Researcher: The target is a DUF1203 domain-containing protein from Actinomycetes: MTTVHAIDPAHLDAVRAAGDDGHGNALRPFPASGDGEPLRCCLRYARAGEAIGLISYAPLPGPSVWREVGPVYVHAETCAGWRSDGLPDELRRGPRVLRTYRPDGTMNYAHNTLADDDQDLEPLLDKLLALPDVGAVHVRTVLPQCFLYAVTA

The starting design is a 68-residue minibinder: SNFFESRSDNELKILFNDFVVIMKQLKERGKSGSELYREIFDIMKEIIANVKDPKLAEEFRKELAKFA

Predicted starting complex, target first:
Amino acid sequence: MTTVHAIDPAHLDAVRAAGDDGHGNALRPFPASGDGEPLRCCLRYARAGEAIGLISYAPLPGPSVWREVGPVYVHAETCAGWRSDGLPDELRRGPRVLRTYRPDGTMNYAHNTLADDDQDLEPLLDKLLALPDVGAVHVRTVLPQCFLYAVTA
Amino acid sequence: SNFFESRSDNELKILFNDFVVIMKQLKERGKSGSELYREIFDIMKEIIANVKDPKLAEEFRKELAKFA
């Protein structure tokens, strides 16, 4: 019953066509190391040698005091994208920070959750998104707090 | 590095308050002695060092002291 959102393919195609992320950074393709580079276009880790870029991205629409801009890896060229039901197999386990937002887009700190090491995120996300005051959840890394993907009911 | 130097006080507040929630959960789970707890504590100290409004920095110091 949850919907996983990769970065909008239309947004990324505009970035690729412009060669610029809209935040002052050029898209500069480089070969992936293959050592933990999660691609937000298709929600899997990059394989060594794939052409990727590191760009700035704002997952919340603006303007909002809760809006943030942060680094995300993407394929340098258009890819198959994210098309599966359920959670992405490579990015579905903890440790993760689950940031929760109310339906009006404000941060719902009371429900922000640390998922433990190797914990499956699906039951946590199902529980959170069943709450009437949770409209969206962002799955994030723990220490750098990097955005991975958004989840809605 | 000095990732936090370019952040506004509002952005730093969002990060700090999220880490407060995470630290409470680590403490509730008996993980106050963990490496992750220490690492987050150190990050929260660095956030405070980059806050520009001294009243906000003092509020954050008081909050952080609860996890010492």
């Amino acid at each position: 019953m949850t919907t996983v959102h990769a970065i909008d393919p239309a947004h990324l195609d505009a970035v690729r066509a412009a060669g610029d992320d809209g935040h002052g950074n050029a898209l500069r393709p480089f070969p992936a190391s293959g050592d933990g580079e999660p691609l937000r276009c298709c929600l899997r880790y990059a394989r060594a040698g794939e052409a990727i870029g590191l760009i700035s991205y704002a997952p919340l629409p603006g303007p909002s005091v809760w809006r943030e801009v942060g680094p995300v890896y993407v394929h340098a060229e258009t890819c198959a994208g994210w098309r599966s039901d359920g959670l992405p197999d490579e990015l579905r386990r903890g440790p993760r920070v689950l940031r929760t937002y109310r339906p009006d887009g404000t941060m719902n700190y009371a429900h922000n959750t640390l998922a433990d090491d190797d914990q499956d995120l699906e039951p946590l996300l199902d529980k959170l998104l069943a709450l009437p005051d949770v409209g969206a959840v962002h799955v994030r890394t723990v220490l750098p707090q990097c955005f991975l993907y958004a989840v809605t009911a | 590095s000095n990732f936090f130097e370019s952040r506004s006080d509002n952005e730093l507040k969002i990060l700090f308050n999220d880490f407060v929630v995470i630290m409470k959960q680590l403490k509730e789970r008996g993980k106050s002695g963990s490496e992750l707890y220490r690492e987050i504590f150190d990050i929260m100290k660095e956030i405070i060092a980059n806050v520009k409004d001294p009243k906000l920095a003092e509020e954050f110091r008081k909050e952080l002291a609860k996890f010492a």

Where do they meet?

Modeller: The binder's second helix runs along target strands and loops, passing W66, R99, Y109, N112, L114 and Q145, while its third helix rests against target L143. Residues I mention up to position 43 are the binder's, and those from 65 onward are the target's. All structures and outcomes here are computed predictions, not experimental measurements.

Researcher: The starting design is the current lead. Can N10Y+R29G out-bind it?

Modeller: No, it is predicted to fall far short, with no reliable pose. In the current lead, N10 hydrogen-bonds to the backbone of target V65, while R29 bonds to the L114 backbone and forms a salt bridge with D116. Glycine removes that side chain and may weaken the helix, but either edit could be responsible.

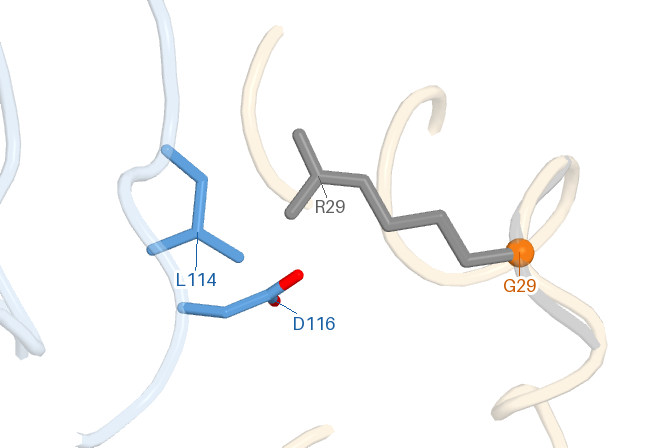
R29G near target L114 and D116, overlaid on the earlier pose, with the old side chain gray, the new residue orange and target residues blue. These views use one predicted model apiece and draw its polar contacts as dashes; some don't hold up in repeat predictions, and the text doesn't count them.

Researcher: Would V21A+I40F make the binder better?

Modeller: Probably not; it looks far worse, and no convincing complex emerges. V21 packs against target Y109 and N112, and alanine offers less surface. I40 only grazes V142 and L143, so a phenyl ring there might crowd the interface or the binder's own core.

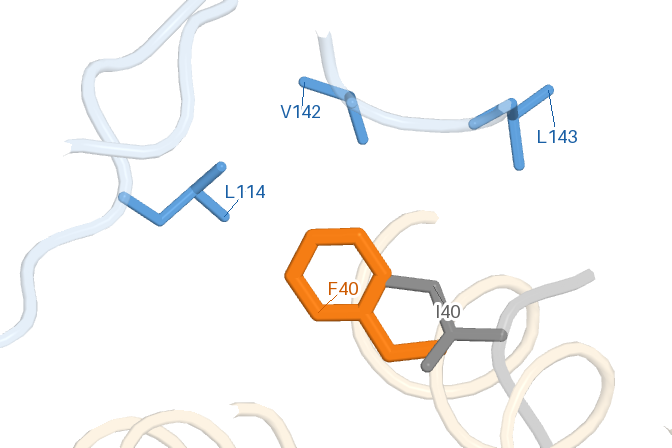
I40F beside target L114, V142 and L143.

Researcher: Is binding lost with L15I+F19Y?

Modeller: No, the prediction is a gain. Y19 keeps the ring's packing on target Q145 and adds a hydrogen bond to the V142 backbone, plausibly through its new hydroxyl. Position 15 goes from packing on Q145 to a backbone hydrogen bond with it. Binder F3 also gains contact with P71 and C146, and E11 with E68. The edits share the credit, and both carry forward in the current lead.

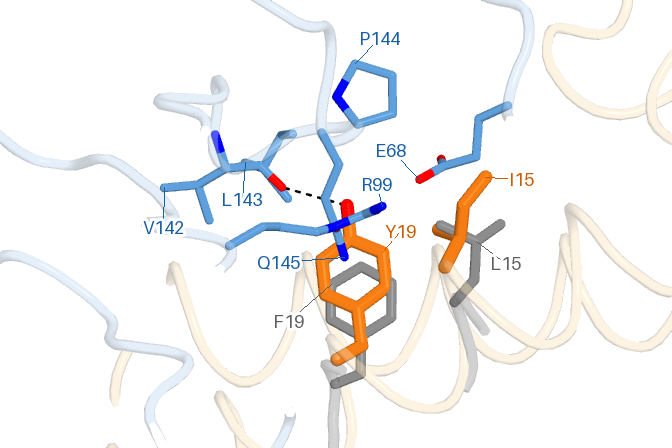
L15I+F19Y among target E68, V142, L143 and Q145.

Researcher: Would D18P+L26F help or hurt the interaction?

Modeller: Hurt, badly, in the prediction, which finds no dependable pose. D18 forms a salt bridge with target R99 and a hydrogen bond with N112. Proline can supply neither and tends to break helices. Phenylalanine may also be too bulky where L26 meets target L114.

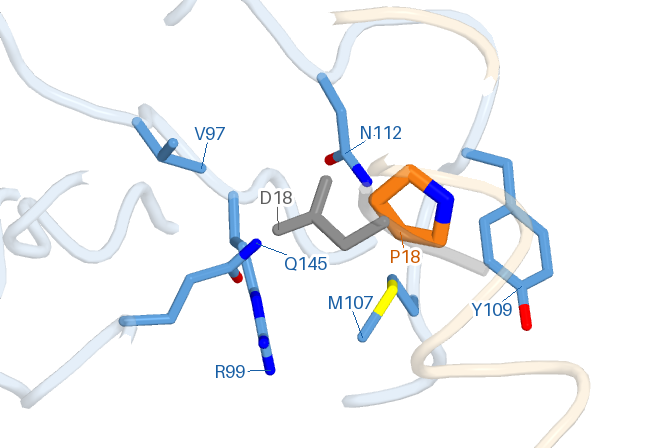
D18P near target R99, N112 and Q145.

Researcher: Choose one label for Q25N+L26I: beneficial, detrimental or neutral.

Modeller: Strongly detrimental, as modelled, with the binder's placement left uncertain. Q25 hydrogen-bonds to the backbone of target N112 and L114, and asparagine, one carbon shorter, may not reach. Isoleucine branches closer to the helix than leucine and may fit L114 differently. Even conservative edits can upset the geometry.

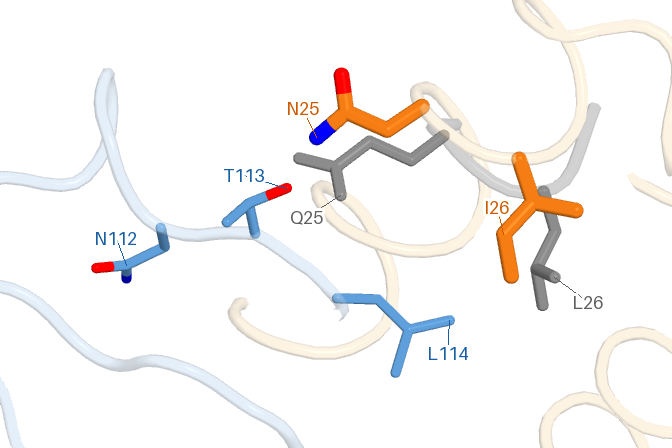
Q25N+L26I alongside target N112, T113 and L114.

Researcher: Can Q25M+K31Q out-bind the current lead?

Modeller: No, it is expected to fall well short, without a trustworthy pose. Methionine has the length of Q25 but lacks the amide that bonds to the target backbone. Glutamine at loop position 31 lacks the charge for lysine's salt bridge with target D116. This trial alone cannot separate the two.

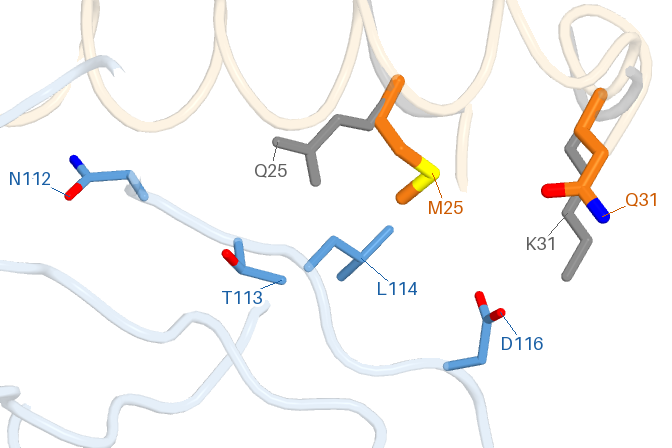
Q25M+K31Q near target N112, L114 and D116, with the variant laid onto the earlier pose.

Researcher: Would I22D+I43Y improve the binder?

Modeller: Probably not; it looks much worse and has no well-defined pose. I22 sits on target V97 and L114, a hydrophobic patch where burying aspartate's charge would likely be costly. I43, in the third helix, packs against L143 and P144, where tyrosine may be too large.

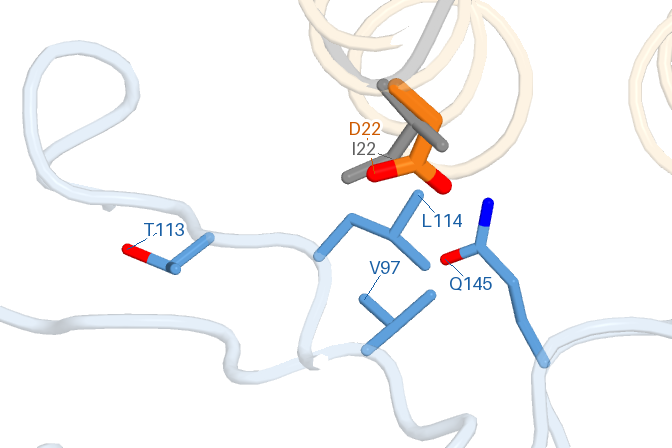
I22D near target V97, T113 and L114, superposed on the earlier pose.

Researcher: Is binding lost with N17R+E39Y?

Modeller: Yes, predicted binding declines. Both positions keep their partners, 17 against target Y109 and 39 against L143, but I15 loses its backbone bond to Q145 and I43 its contact with P144. The larger side chains may shift the helices, though the contacts give no clear cause.

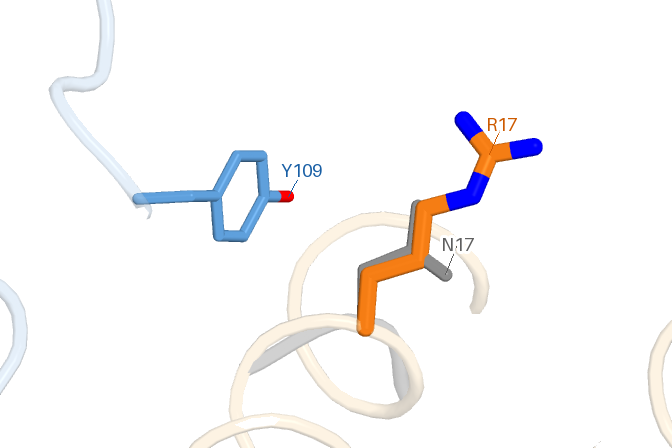
N17R beside target Y109.

Researcher: Would K13R+E39M help or hurt?

Modeller: Neither, really, according to the prediction. Position 13 only brushes target Y109 with either residue, and methionine packs on L143 as glutamate does, so the charge at 39 appears dispensable. I15 and D18 each lose a contact with Q145 at no evident cost.

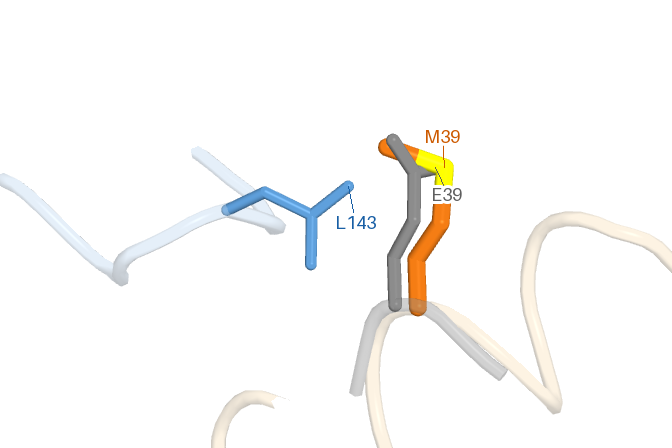
E39M beside target L143.

Researcher: Which label fits K13E+K31Q: beneficial, detrimental or neutral?

Modeller: Neutral, as computed. Position 13 stays at the fringe of target Y109 despite the reversed charge, and the same two Q145 contacts disappear. Q31 gives up the salt bridge and hardly reaches D116. Since that is tolerated here, Q25M becomes the likelier cause of the loss with Q25M+K31Q.

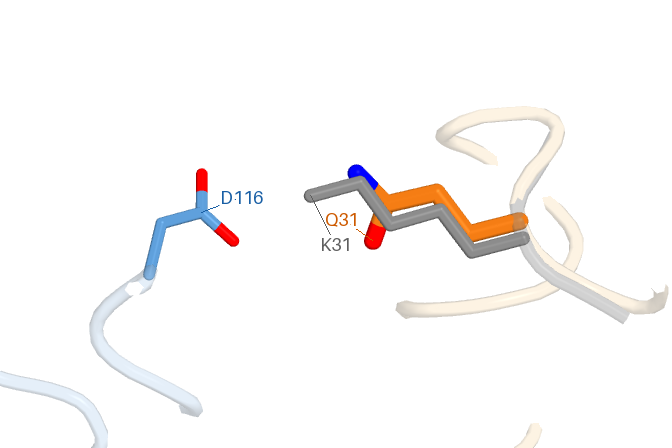
K31Q near target D116.

Researcher: Can I15N+R29F out-bind the current lead?

Modeller: No, the prediction puts it far behind. N15 keeps the backbone bond to target Q145 and adds a hydrogen bond to E68. F29, however, makes no lasting contact where arginine holds both L114 and D116. Binder F3 also leaves P71 and C146, and I14 loses its bond to Y109. Losing arginine is a plausible cause, though it is not isolated.

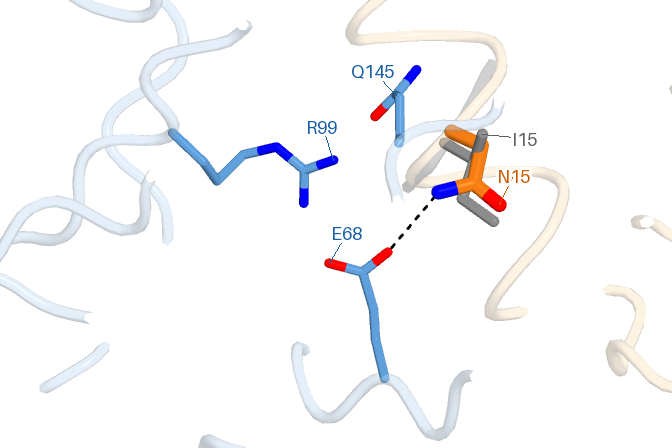
I15N among target E68, R99 and Q145.

Researcher: Would F3Y+D18L make a better binder?

Modeller: Probably not; it looks far worse. Y3 trades packing on target P71, P144 and C146 for a hydrogen bond to E68. L18 packs against R99, M107 and Y109 but cannot make aspartate's polar contacts. Y19 gains a bond to the L143 backbone, while N10 and E11 lose their hold on V65, E68 and V69, suggesting that this end of the binder shifts.

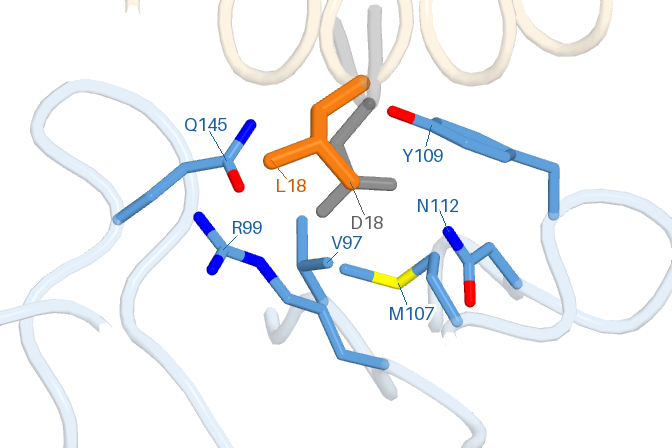
D18L among target R99, M107, Y109 and N112.

Researcher: Is binding lost with E11A+R29V?

Modeller: Yes, modelled binding drops sharply, and no credible pose remains. E11 packs on target E68 and hydrogen-bonds to the V69 backbone, while R29 engages L114 and D116. Short nonpolar replacements probably loosen both ends of the second helix at once.

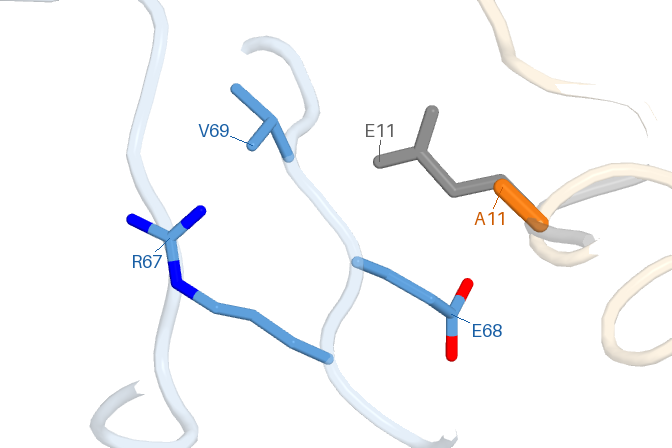
E11A near target R67, E68 and V69, overlaid on the earlier pose.

Researcher: Would D18E+Q25H help or hurt the interaction?

Modeller: The prediction says hurt, severely, with the pose unresolved. Glutamate keeps the charge of D18, but its extra length may not fit between target R99 and N112. Histidine can hydrogen-bond, yet its rigid ring may miss the backbone groups that Q25 reaches.

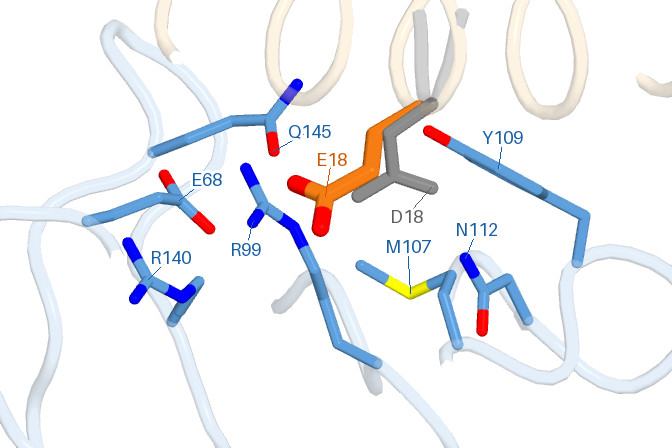
D18E near target R99, N112 and Q145, with the variant placed on the earlier pose.

Researcher: Is R7K+D18T beneficial, detrimental or neutral?

Modeller: Beneficial, in the prediction. In the loop before the second helix, K7 keeps arginine's bond to the backbone of target V69 and adds a salt bridge with E68. T18 gives up the R99 salt bridge but keeps the hydrogen bond to N112, packing on N112 and Q145. I15 gains contact with E68, while I14 and I43 lose some contacts. Position 18 may need a compact polar group more than a charge, though neither edit is tested alone. Both join the current lead.

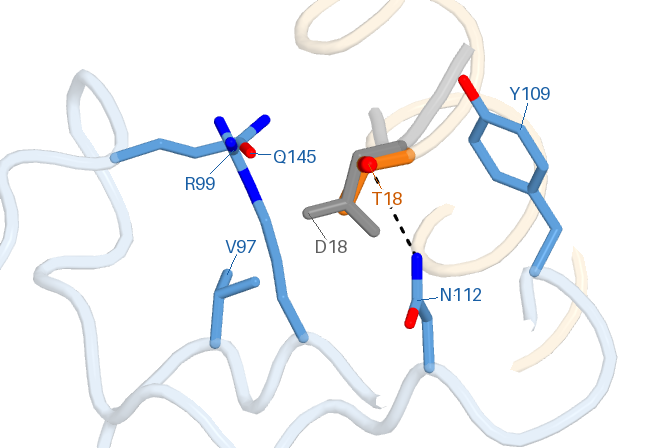
D18T among target R99, N112 and Q145.

Researcher: Can K7I+R29A out-bind the current lead?

Modeller: No, it is predicted to fall far short. Neither new residue holds a steady contact, so the salt bridges to target E68 and D116 go, along with the bonds to the V69 and L114 backbones. New contacts from I22 to V97 and from Q25 to T113 apparently cannot compensate.

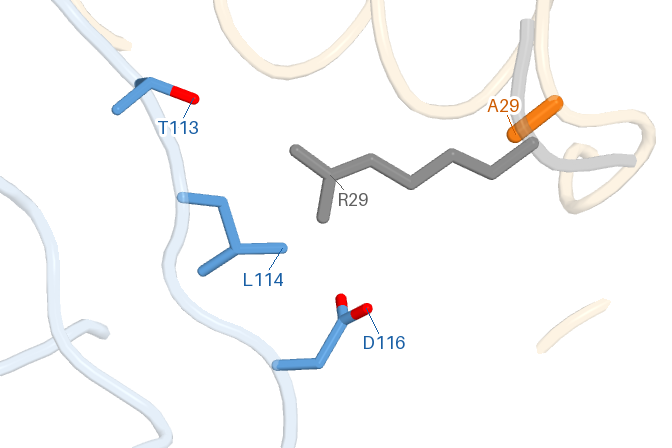
R29A near target T113, L114 and D116.

Researcher: Would F3V+L36D make the binder better?

Modeller: Probably not; it looks unchanged. V3 still packs on target P71 and P144, though not C146, and position 36 moves from V142 and L143 to L114. Q25 and R29 lose their bonds to the L114 backbone, and K31 its salt bridge. New contacts from I15 to Q145, I22 to V97 and Q25 to T113 may offset that.

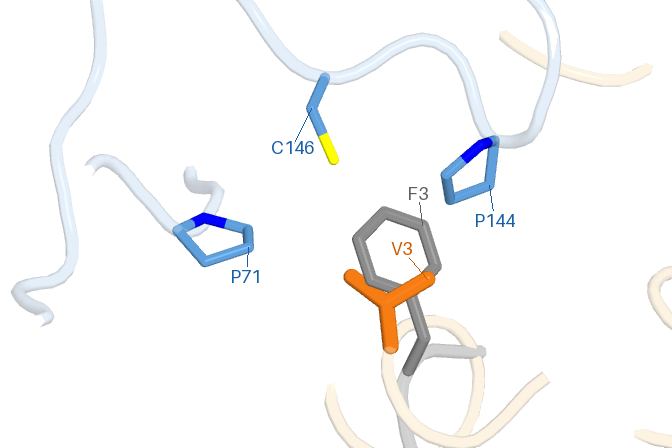
F3V beside target P71, P144 and C146.

Researcher: Is binding lost with F3M+I40Y?

Modeller: Yes, predicted binding declines steeply. M3 keeps only target P144 of phenylalanine's three partners. Y40 still packs on V142 and adds L114, and T18 gains contacts with R99, but K7 loses its salt bridge to E68 and I15 and I22 lose some packing. Since a smaller residue at 3 can be tolerated, and I40F also appears in a poor variant, I suspect the ring at 40.

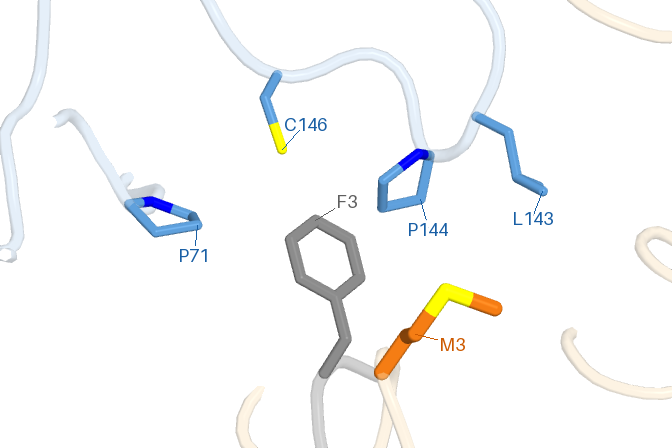
F3M near target P71, L143, P144 and C146.

Researcher: Which design is best overall?

Modeller: The one carrying R7K+L15I+D18T+F19Y. It has a confidently modelled interface and is predicted to be far better than the start: SNFFESKSDNELKIIFNTYVVIMKQLKERGKSGSELYREIFDIMKEIIANVKDPKLAEEFRKELAKFA

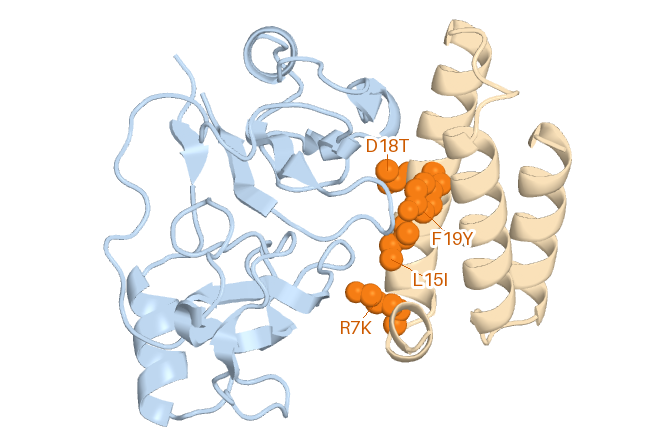
The final complex, with the target pale blue, the binder pale orange and side chains that differ from the start as orange spheres.

Researcher: What does this target want from a binder?

Modeller: The predictions favor a helix held by polar contacts at both ends, with hydrophobic packing between, although paired edits make each position's role an inference. At one end, binder K7, N10 and E11 engage target E68 and the backbone of V65 and V69. At the other, Q25 bonds to the target backbone around N112 and L114, and R29 pairs with D116. Every variant replacing Q25 or R29 fares far worse.

In the middle, they favor a small polar residue at 18 facing N112, and tyrosine at 19 reaching the V142 backbone, alongside isoleucine at 15. Aliphatic side chains at 14, 21, 22 and 26 cover target W66, Y109 and L114, while those at 40 and 43 meet V142 and L143. Binder positions 3, 13, 31, 36 and 39 accept at least some substitutions.

The predictions argue against proline or longer side chains at 18, a charge at 22, aromatic rings at 26, 40 or 43, and nonpolar replacements for the polar residues at 7, 11, 25 and 29.